The target is Mini-ribonuclease 3 from Clostridia.

Target sequence: MAAGLNDYLNDRFGIEGKDIRTYSPLTLAYIGDAIFDVIIRSILVNKGNTAVNNLHKRASQVVKAQTQAAFVKVLMDDLTEEEADYYRRGRNSKPHTKAKNATTMDYLEATGFEAVIGFLYLTDNMDRACELVAKGIERLELDILK

Starting minibinder: NDDDDDDERERRRARRALREVYRDAYEFARENGGIDPDEFRRLFEDFKRQNGFDDDNDEDDVDRFGHRFMLYLMMLIEERRRRRQ

Co-folded model of the target and the binder:
């Protein structure tokens, strides 16, 4: 196995990972948020953009909840059954307040997407996570690879 | 003034968006976690500081911030409910 970041960190800091099924969907979304951010920022940095404001602005356009909700819409049919289950768990994490507007609906959708990414990261499936991100970038015609 | 009208409109939209985030998040926190206004304000301001959020951020930044803050609130409320069991 090429050591993935998750596996390397657990080894380096003496941490035993837990059964993936014991993680709260919100915890999965928490780490998935960071992993998605790393993927997007890595693409932007490596393609070359010299202005800091351009780099930040382009990253924000892609990692914001509205865009993540759009990722879900174009990727729904590509999710495996297990991935779709983690999406639903993250999206449906116990808000007692009904989503009243498009913005809060986007937050729930983004939480679902991030739960999938977090699940894939913690199970050493980054090839799959990047595949989904790449498909989303292509289908949404996002201009981060230019 | 180099396109000051456009910059001012963008900053105004971002500020409005942030006020809406505050309102929506507070309503959620009150209804689901019983969080009072003083505690909520401290949580919100602490989260802004921890994430380097300031008046120069645009609407996309506000959207991202709002989502992260809402996720934080949901996790906090989940933890508090678990401790009450």
């Amino acid at each position: 196995m090429a050591a993935g970041l998750n596996d390397y960190l657990n080894d380096r800091f003496g941490i035993e990972g837990k059964d993936i099924r014991t993680y709260s969907p919100l915890t999965l979304a928490y780490i998935g948020d960071a992993i998605f951010d790393v993927i997007i920022r890595s693409i932007l940095v490596n393609k070359g953009n010299t202005a800091v404001n351009n780099l930040h602005k382009r990253a924000s356009q892609v990692v914001k909840a509205q865009t993540q909700a759009a990722f879900v819409k174009v990727l729904m049919d590509d999710l495996t059954e297990e991935e779709a289950d983690y999406y639903r768990r993250g999206r449906n994490s116990k808000p007692h307040t009904k989503a009243k507007n498009a913005t809060t609906m986007d937050y729930l959708e983004a939480t679902g997407f991030e739960a999938v990414i977090g699940f894939l990261y913690l199970t050493d499936n980054m090839d799959r996570a990047c595949e989904l991100v790449a498909k989303g970038i292509e289908r949404l015609e996002l201009d981060i690879l230019k | 003034n180099d396109d000051d009208d456009d910059d001012e409109r963008e900053r105004r939209r971002a500020r409005r968006a942030l006020r809406e985030v505050y309102r929506d998040a507070y309503e959620f926190a009150r209804e689901n976690g019983g969080i009072d206004p003083d505690e909520f304000r401290r949580l919100f301001e602490d989260f802004k500081r921890q994430n380097g959020f300031d008046d120069d951020n645009d609407e996309d930044d506000v959207d991202r911030f709002g989502h992260r803050f809402m996720l934080y609130l949901m996790m906090l409320i989940e933890e508090r409910r678990r401790r009450r069991q």

Every structure and every effect on binding described here is computed, not measured in an experiment.

The first variant makes the change H67->M in the binder's third helix. The histidine rests against target A65, Y107 and A110 and hydrogen-bonds to T111 and the Y107 backbone. Predicted affinity falls. Methionine keeps the packing but neither hydrogen bond, which suggests that filling this space is not enough.

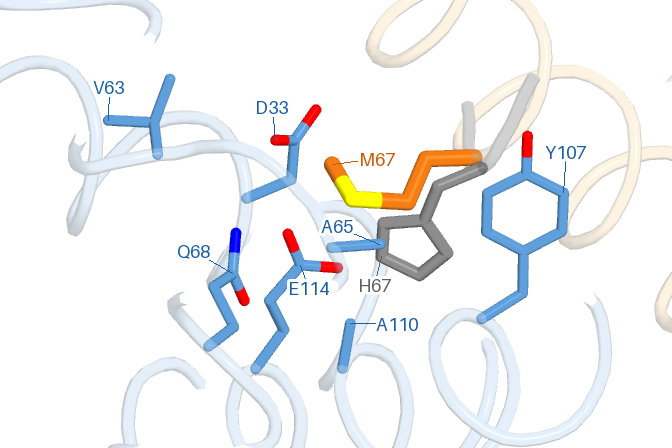
H67->M near target A65, Y107 and A110, with the old side chain gray, the new one orange and target residues blue. Each close-up shows one of several predicted models, with close polar atoms joined by dashes; the text counts only contacts that most of the models share.

One turn along the helix, L71->R replaces a leucine lying against target L26, A29 and Y30. Predicted affinity rises, and the change is kept. Arginine still touches A29 and Y30 and adds salt bridges to target D33 and E114. Its long stem probably stands in for leucine while its positive tip pairs with the acids.

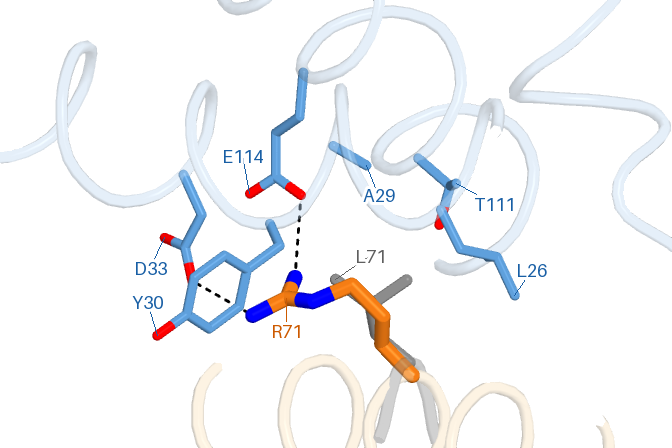
L71->R with target L26, A29, Y30, D33 and E114.

Next come N32->Q and R68->E. In the first helix, N32 only grazes the target's P95 to T97 loop, while third-helix R68 forms salt bridges with target D33 and D37. Predicted binding is far weaker than for the best design so far. No reliable bound arrangement emerges. Placing an acid opposite two acids is the likely problem, though the changes are not tested separately.

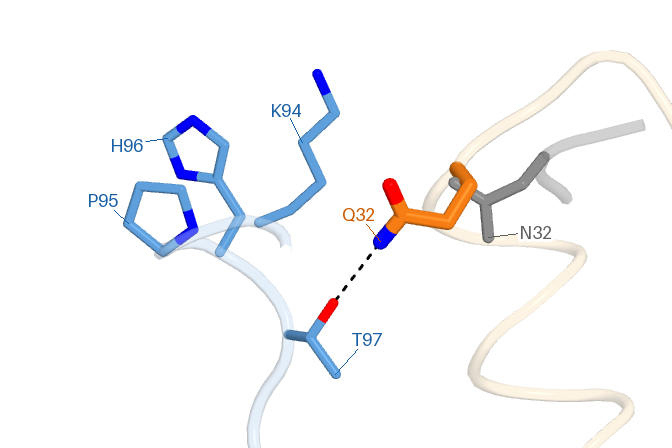
N32->Q beside target P95, H96 and T97.

R64->H and G66->W both alter the third helix. R64 pairs with target D37 and touches V63, close to the like-charged R41, and G66 just brushes target Y107. Predicted affinity falls sharply. Tryptophan leans on Y107 and histidine keeps the V63 contact, but the salt bridge disappears. That loss, the added bulk or both could be responsible.

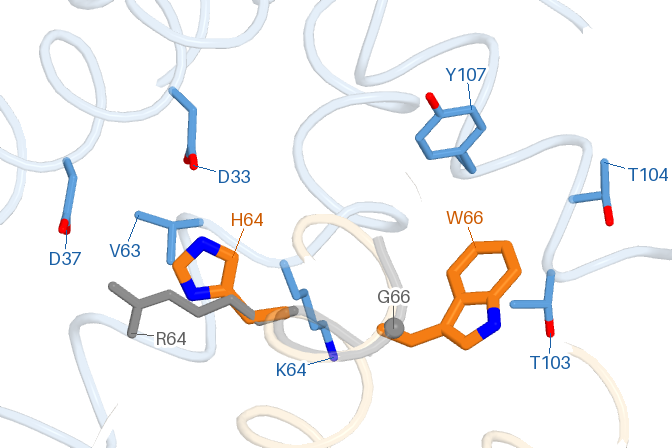
R64->H and G66->W with target D37, V63 and Y107.

R68->P changes only the arginine that pairs with target D33 and D37. It is predicted to weaken binding greatly, and the binder can no longer be placed with confidence. Proline removes the positive charge and lacks the backbone hydrogen-bond donor a helix relies on, so it may also distort the third helix.

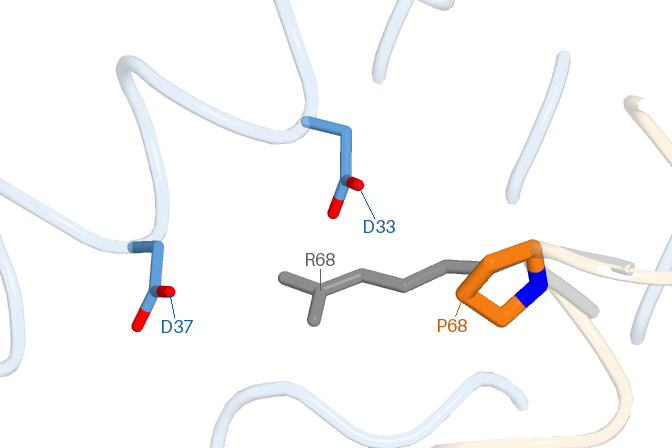
R68->P opposite target D33 and D37.

Another third-helix variant combines D61->Y and R71->I. D61 hydrogen-bonds to target H56 and S60, and R71 bridges to target D33 and E114 while touching A29 and Y30. Predicted affinity is much lower, with no trustworthy complex to inspect. Isoleucine cannot form salt bridges, and tyrosine may be too large for the aspartate's spot.

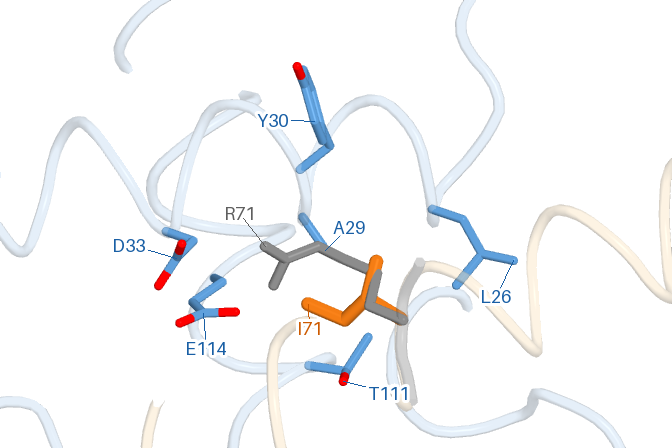
R71->I among target A29, Y30, D33 and E114.

N32->E and M70->L change the asparagine that skims the target loop around H96 and a third-helix methionine resting on target Y107. Together they are predicted to strengthen binding, and both join the best design so far. Glutamate hydrogen-bonds to target T97, while leucine keeps the Y107 contact. The gain could come from the new bond, from leucine's lower flexibility, or from both.

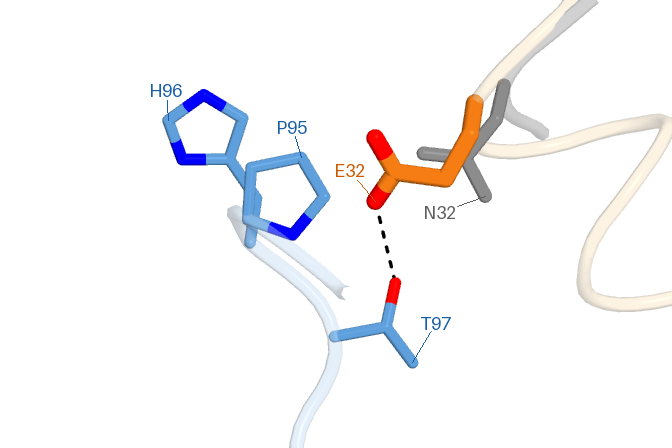
N32->E beside target P95, H96 and T97.

E32->F replaces that glutamate bonded to target T97, and H67->R replaces the histidine bonded to target Y107 and T111. Predicted binding is weaker. Phenylalanine lies against target K94 and T97, and arginine forms salt bridges with target D33 and E114. Binder R71 already serves those acids, so a second arginine may not repay the lost bonds. Binder D60 also loses its salt bridge to target K64.

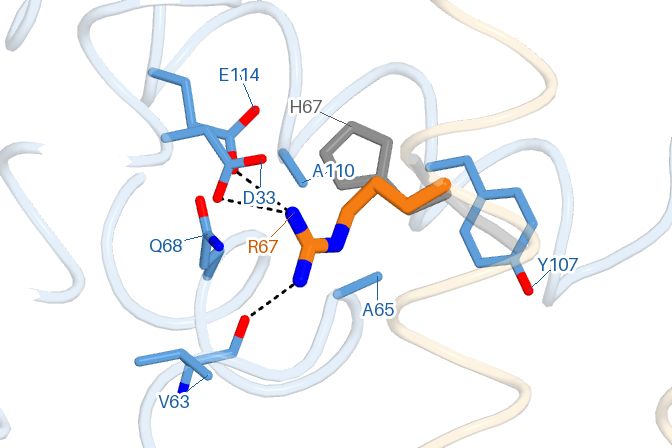
H67->R with target D33, V63, A65, Y107 and E114.

R71->G and M75->F alter the arginine paired with target D33 and E114 and, a turn later, a methionine touching target L26. Predicted affinity falls steeply. Phenylalanine maintains the L26 contact, but glycine hardly reaches the target. Losing arginine's salt bridges and packing is the likeliest cause, and glycine may loosen the helix too.

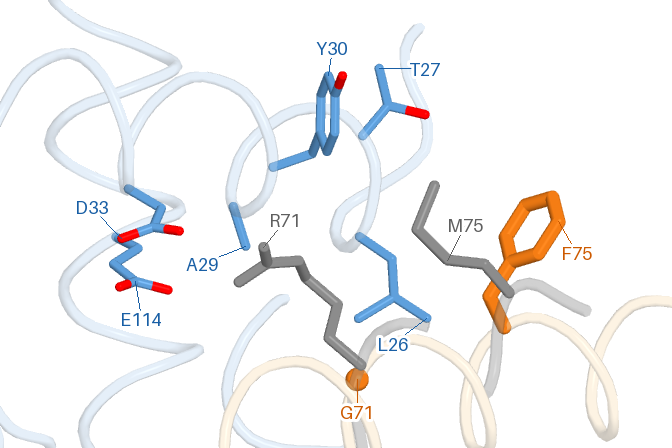
R71->G and M75->F with target L26, Y30, D33 and E114.

V21->Y comes with D63->E. First-helix V21 makes only glancing contact with target Y107, while third-helix D63 sits against target K64 and A65 and hydrogen-bonds to the backbone of A65 and Q66. The pair is predicted to weaken binding. Both new residues touch Y107 and the backbone bonds survive, but glutamate comes close to target D106. Repulsion there may outweigh the extra contact.

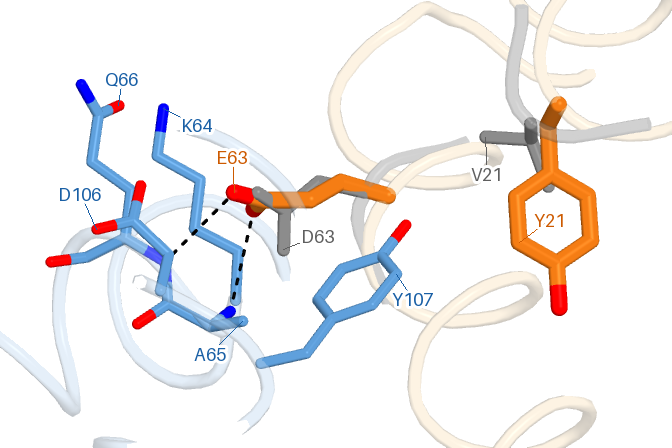
D63->E and V21->Y with target A65, Q66, D106 and Y107.

F28->N and H67->Y replace a first-helix phenylalanine leaning on target K94 and the histidine bonded to target Y107 and T111. Predicted binding is much weaker. Asparagine hydrogen-bonds to target T97 and tyrosine to target E114, but the K94 contact and the histidine's bonds are gone. The new bonds seem to be poor substitutes, though either change could dominate.

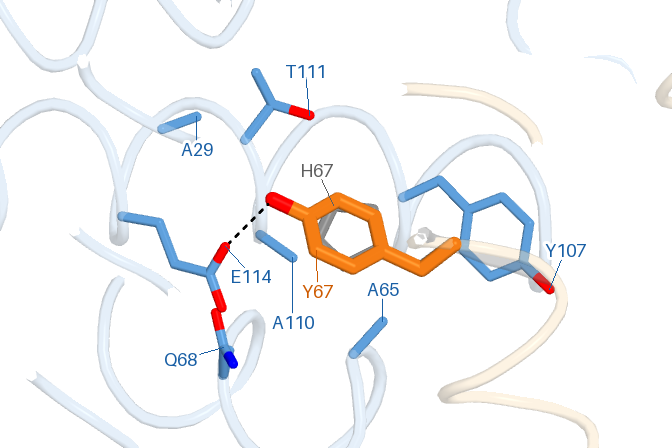
H67->Y among target Y107, A110, T111 and E114.

N57->Y changes a binder loop residue that scarcely meets target H56, and H67->K accompanies it at the site next to target Y107 and T111. Predicted affinity is lower. Tyrosine finds no lasting partner, while lysine trades the histidine's bonds for links to target D33, E114, Q68 and the V63 backbone. That trade may be unfavorable, and binder D61 also loses its hydrogen bond to target S60.

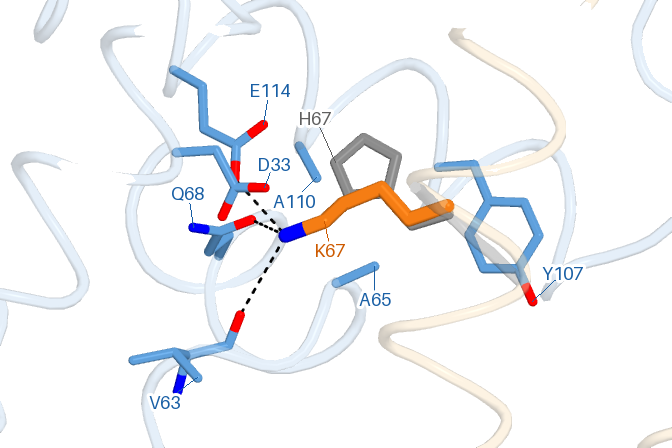
H67->K with target D33, V63, Q68 and E114.

Early in the third helix, D60->F replaces an aspartate that touches target S60 and Q61 and forms a salt bridge with K64. Predicted affinity falls. Phenylalanine makes no consistent contact, and binder D61 and D63 lose hydrogen bonds as well. This polar patch apparently offers little to an oily ring.

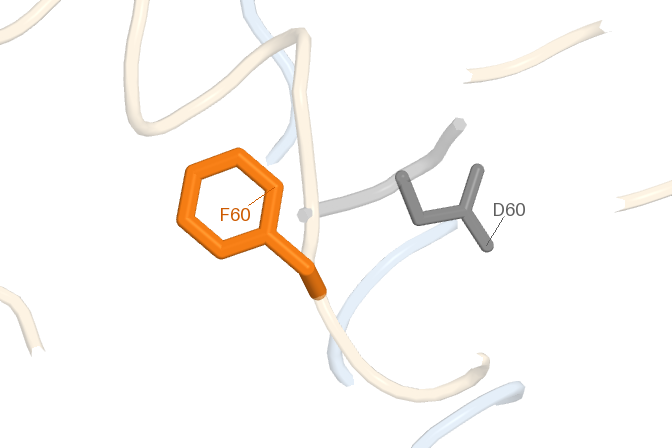
D60->F, with the old binder laid onto the new pose and no target residue near enough to draw.

H67->K now appears alone, again replacing the ring bonded to target T111 and the Y107 backbone. Predicted binding is weaker. Lysine reaches target D33, E114 and Q68 as before, and this time no second change shares the blame. Extra salt bridges seem to be worth less here than the histidine's particular fit.

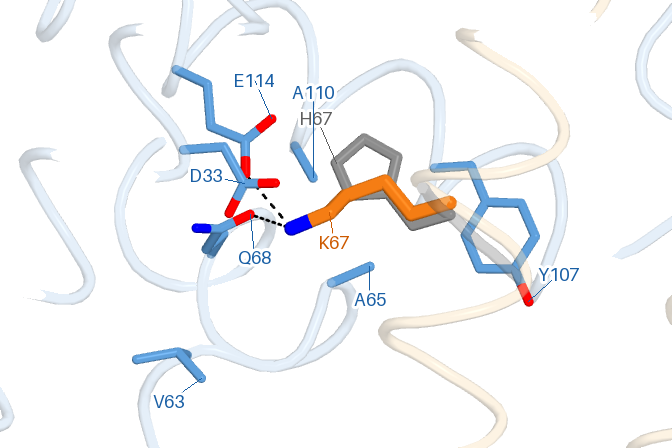
H67->K on its own, with target D33, Q68, Y107 and E114.

L70->V shortens the binder leucine that rests on target Y107. The change is predicted to weaken binding. Valine still touches Y107, so the local contacts do not explain the result. Its shorter reach or poorer fit in a helix may matter, since binder D60, D61 and D63 each lose some contact.

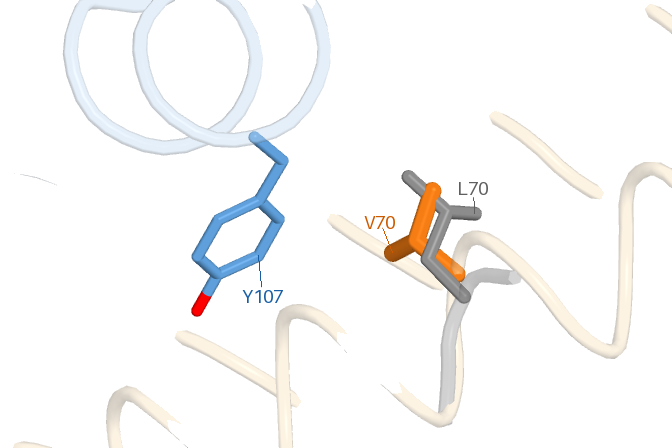
L70->V next to target Y107.

With H67->L, a hydrocarbon side chain replaces the histidine nestled among target A65, Y107, A110 and T111. Predicted affinity is far lower. Leucine touches Y107 and A110 but loses A65 and the hydrogen bonds. As with methionine, a nonpolar replacement appears to miss what this site needs.

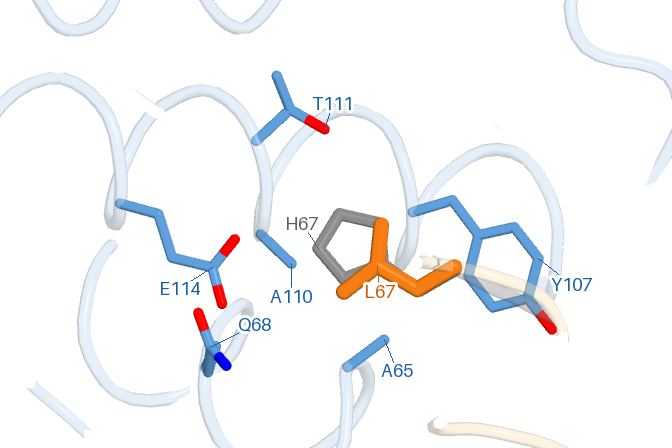
H67->L among target A65, Y107, A110 and T111.

M75->T puts a small polar residue where the binder's methionine meets target L26. Predicted affinity falls. Threonine only just reaches the leucine, suggesting that this position needs a longer, nonpolar side chain. Farther away, binder E32 and D61 also lose hydrogen bonds.

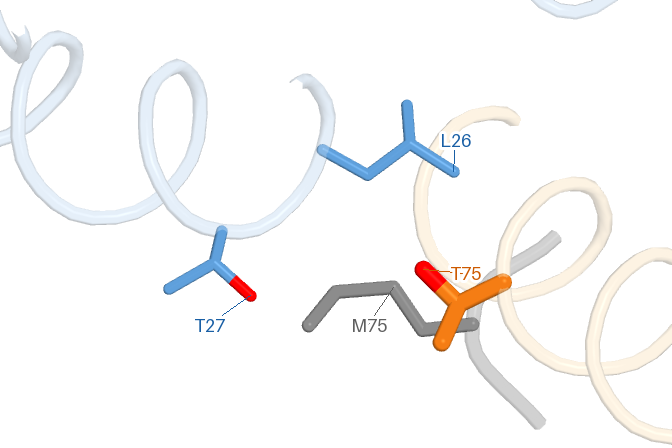
M75->T beside target L26 and T27.

H67->Y returns with R68->K, changing both the histidine bonded to target Y107 and T111 and the arginine paired with target D33 and D37. The combination is predicted to weaken binding severely. Tyrosine bonds instead to target E114 and the backbone of A110 and T111, while lysine hardly touches D33. Positive charge alone may not replace arginine's reach and broad tip, although tyrosine could account for much of the drop.

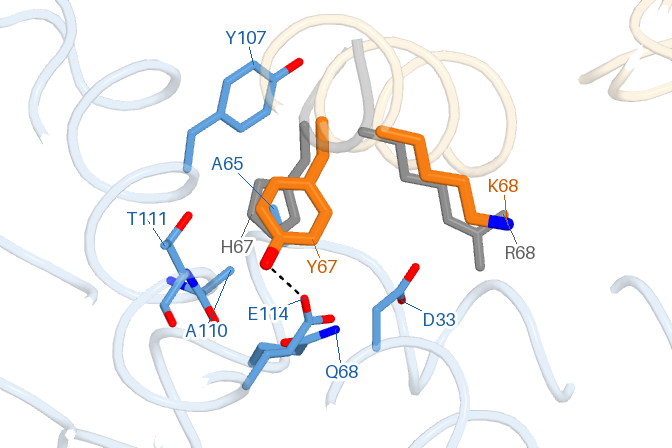
H67->Y and R68->K with target D33, A110, T111 and E114.

E20->R and A25->L change two first-helix residues, neither in regular contact with the target. Predicted affinity is higher, and both are kept. Arginine still has no steady partner, but leucine reaches target Y107, and binder D24 picks up a hydrogen bond to target T103 as some other first-helix contacts slip. Added packing against the tyrosine is a plausible cause, though an effect of the charge reversal cannot be excluded.

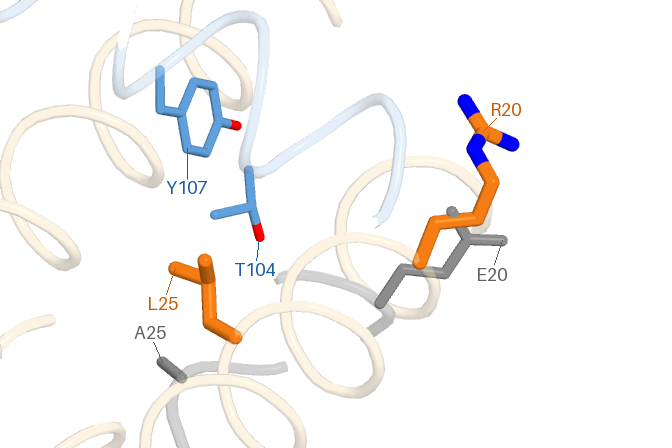
A25->L and E20->R with target T104 and Y107.

The best design overall carries E20->R, A25->L, N32->E, M70->L and L71->R, and its predicted binding is far stronger than that of the starting design.

Final sequence: NDDDDDDERERRRARRALRRVYRDLYEFAREEGGIDPDEFRRLFEDFKRQNGFDDDNDEDDVDRFGHRFLRYLMMLIEERRRRRQ

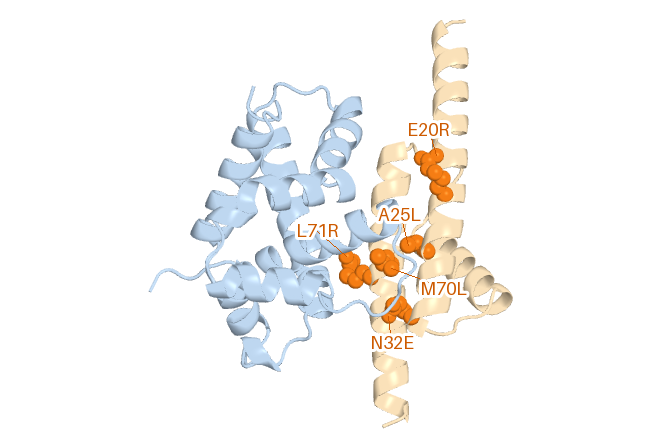
The whole final complex, with the target pale blue, the binder pale orange and side chains that differ from the start as orange spheres.

Against this target, the predictions favor a helix that presents arginines to the acidic patch. In the confidently modelled final complex, binder R64 pairs with target D37, R68 with D33, and R71 with D33 and E114. Of the changes kept, only L71->R is shown to raise predicted affinity by itself. Beside these arginines, binder position 67 favors histidine, whose hydrogen bonds to the target's Y107 backbone and T111 side chain are reproduced by none of the replacements tried.

The predictions also favor short acids early in that helix, with binder D60 at target K64, D61 at H56, and D63 at the backbone of A65 and Q66. Nonpolar side chains suit the other main contacts: binder L25 and L70 lie against target Y107, and binder M74 and M75 against target L26. Binder E32 adds a polar contact at target T97, though it, L25 and L70 each arrive alongside another change.

The variants with weaker predicted binding suggest what to avoid: replacing the three arginines or H67, putting proline or glycine in place of the third helix's contact residues, shortening positions 70 or 75, and swapping the early aspartates for aromatic rings. A new contact helps the prediction only when it is worth more than the ones it displaces.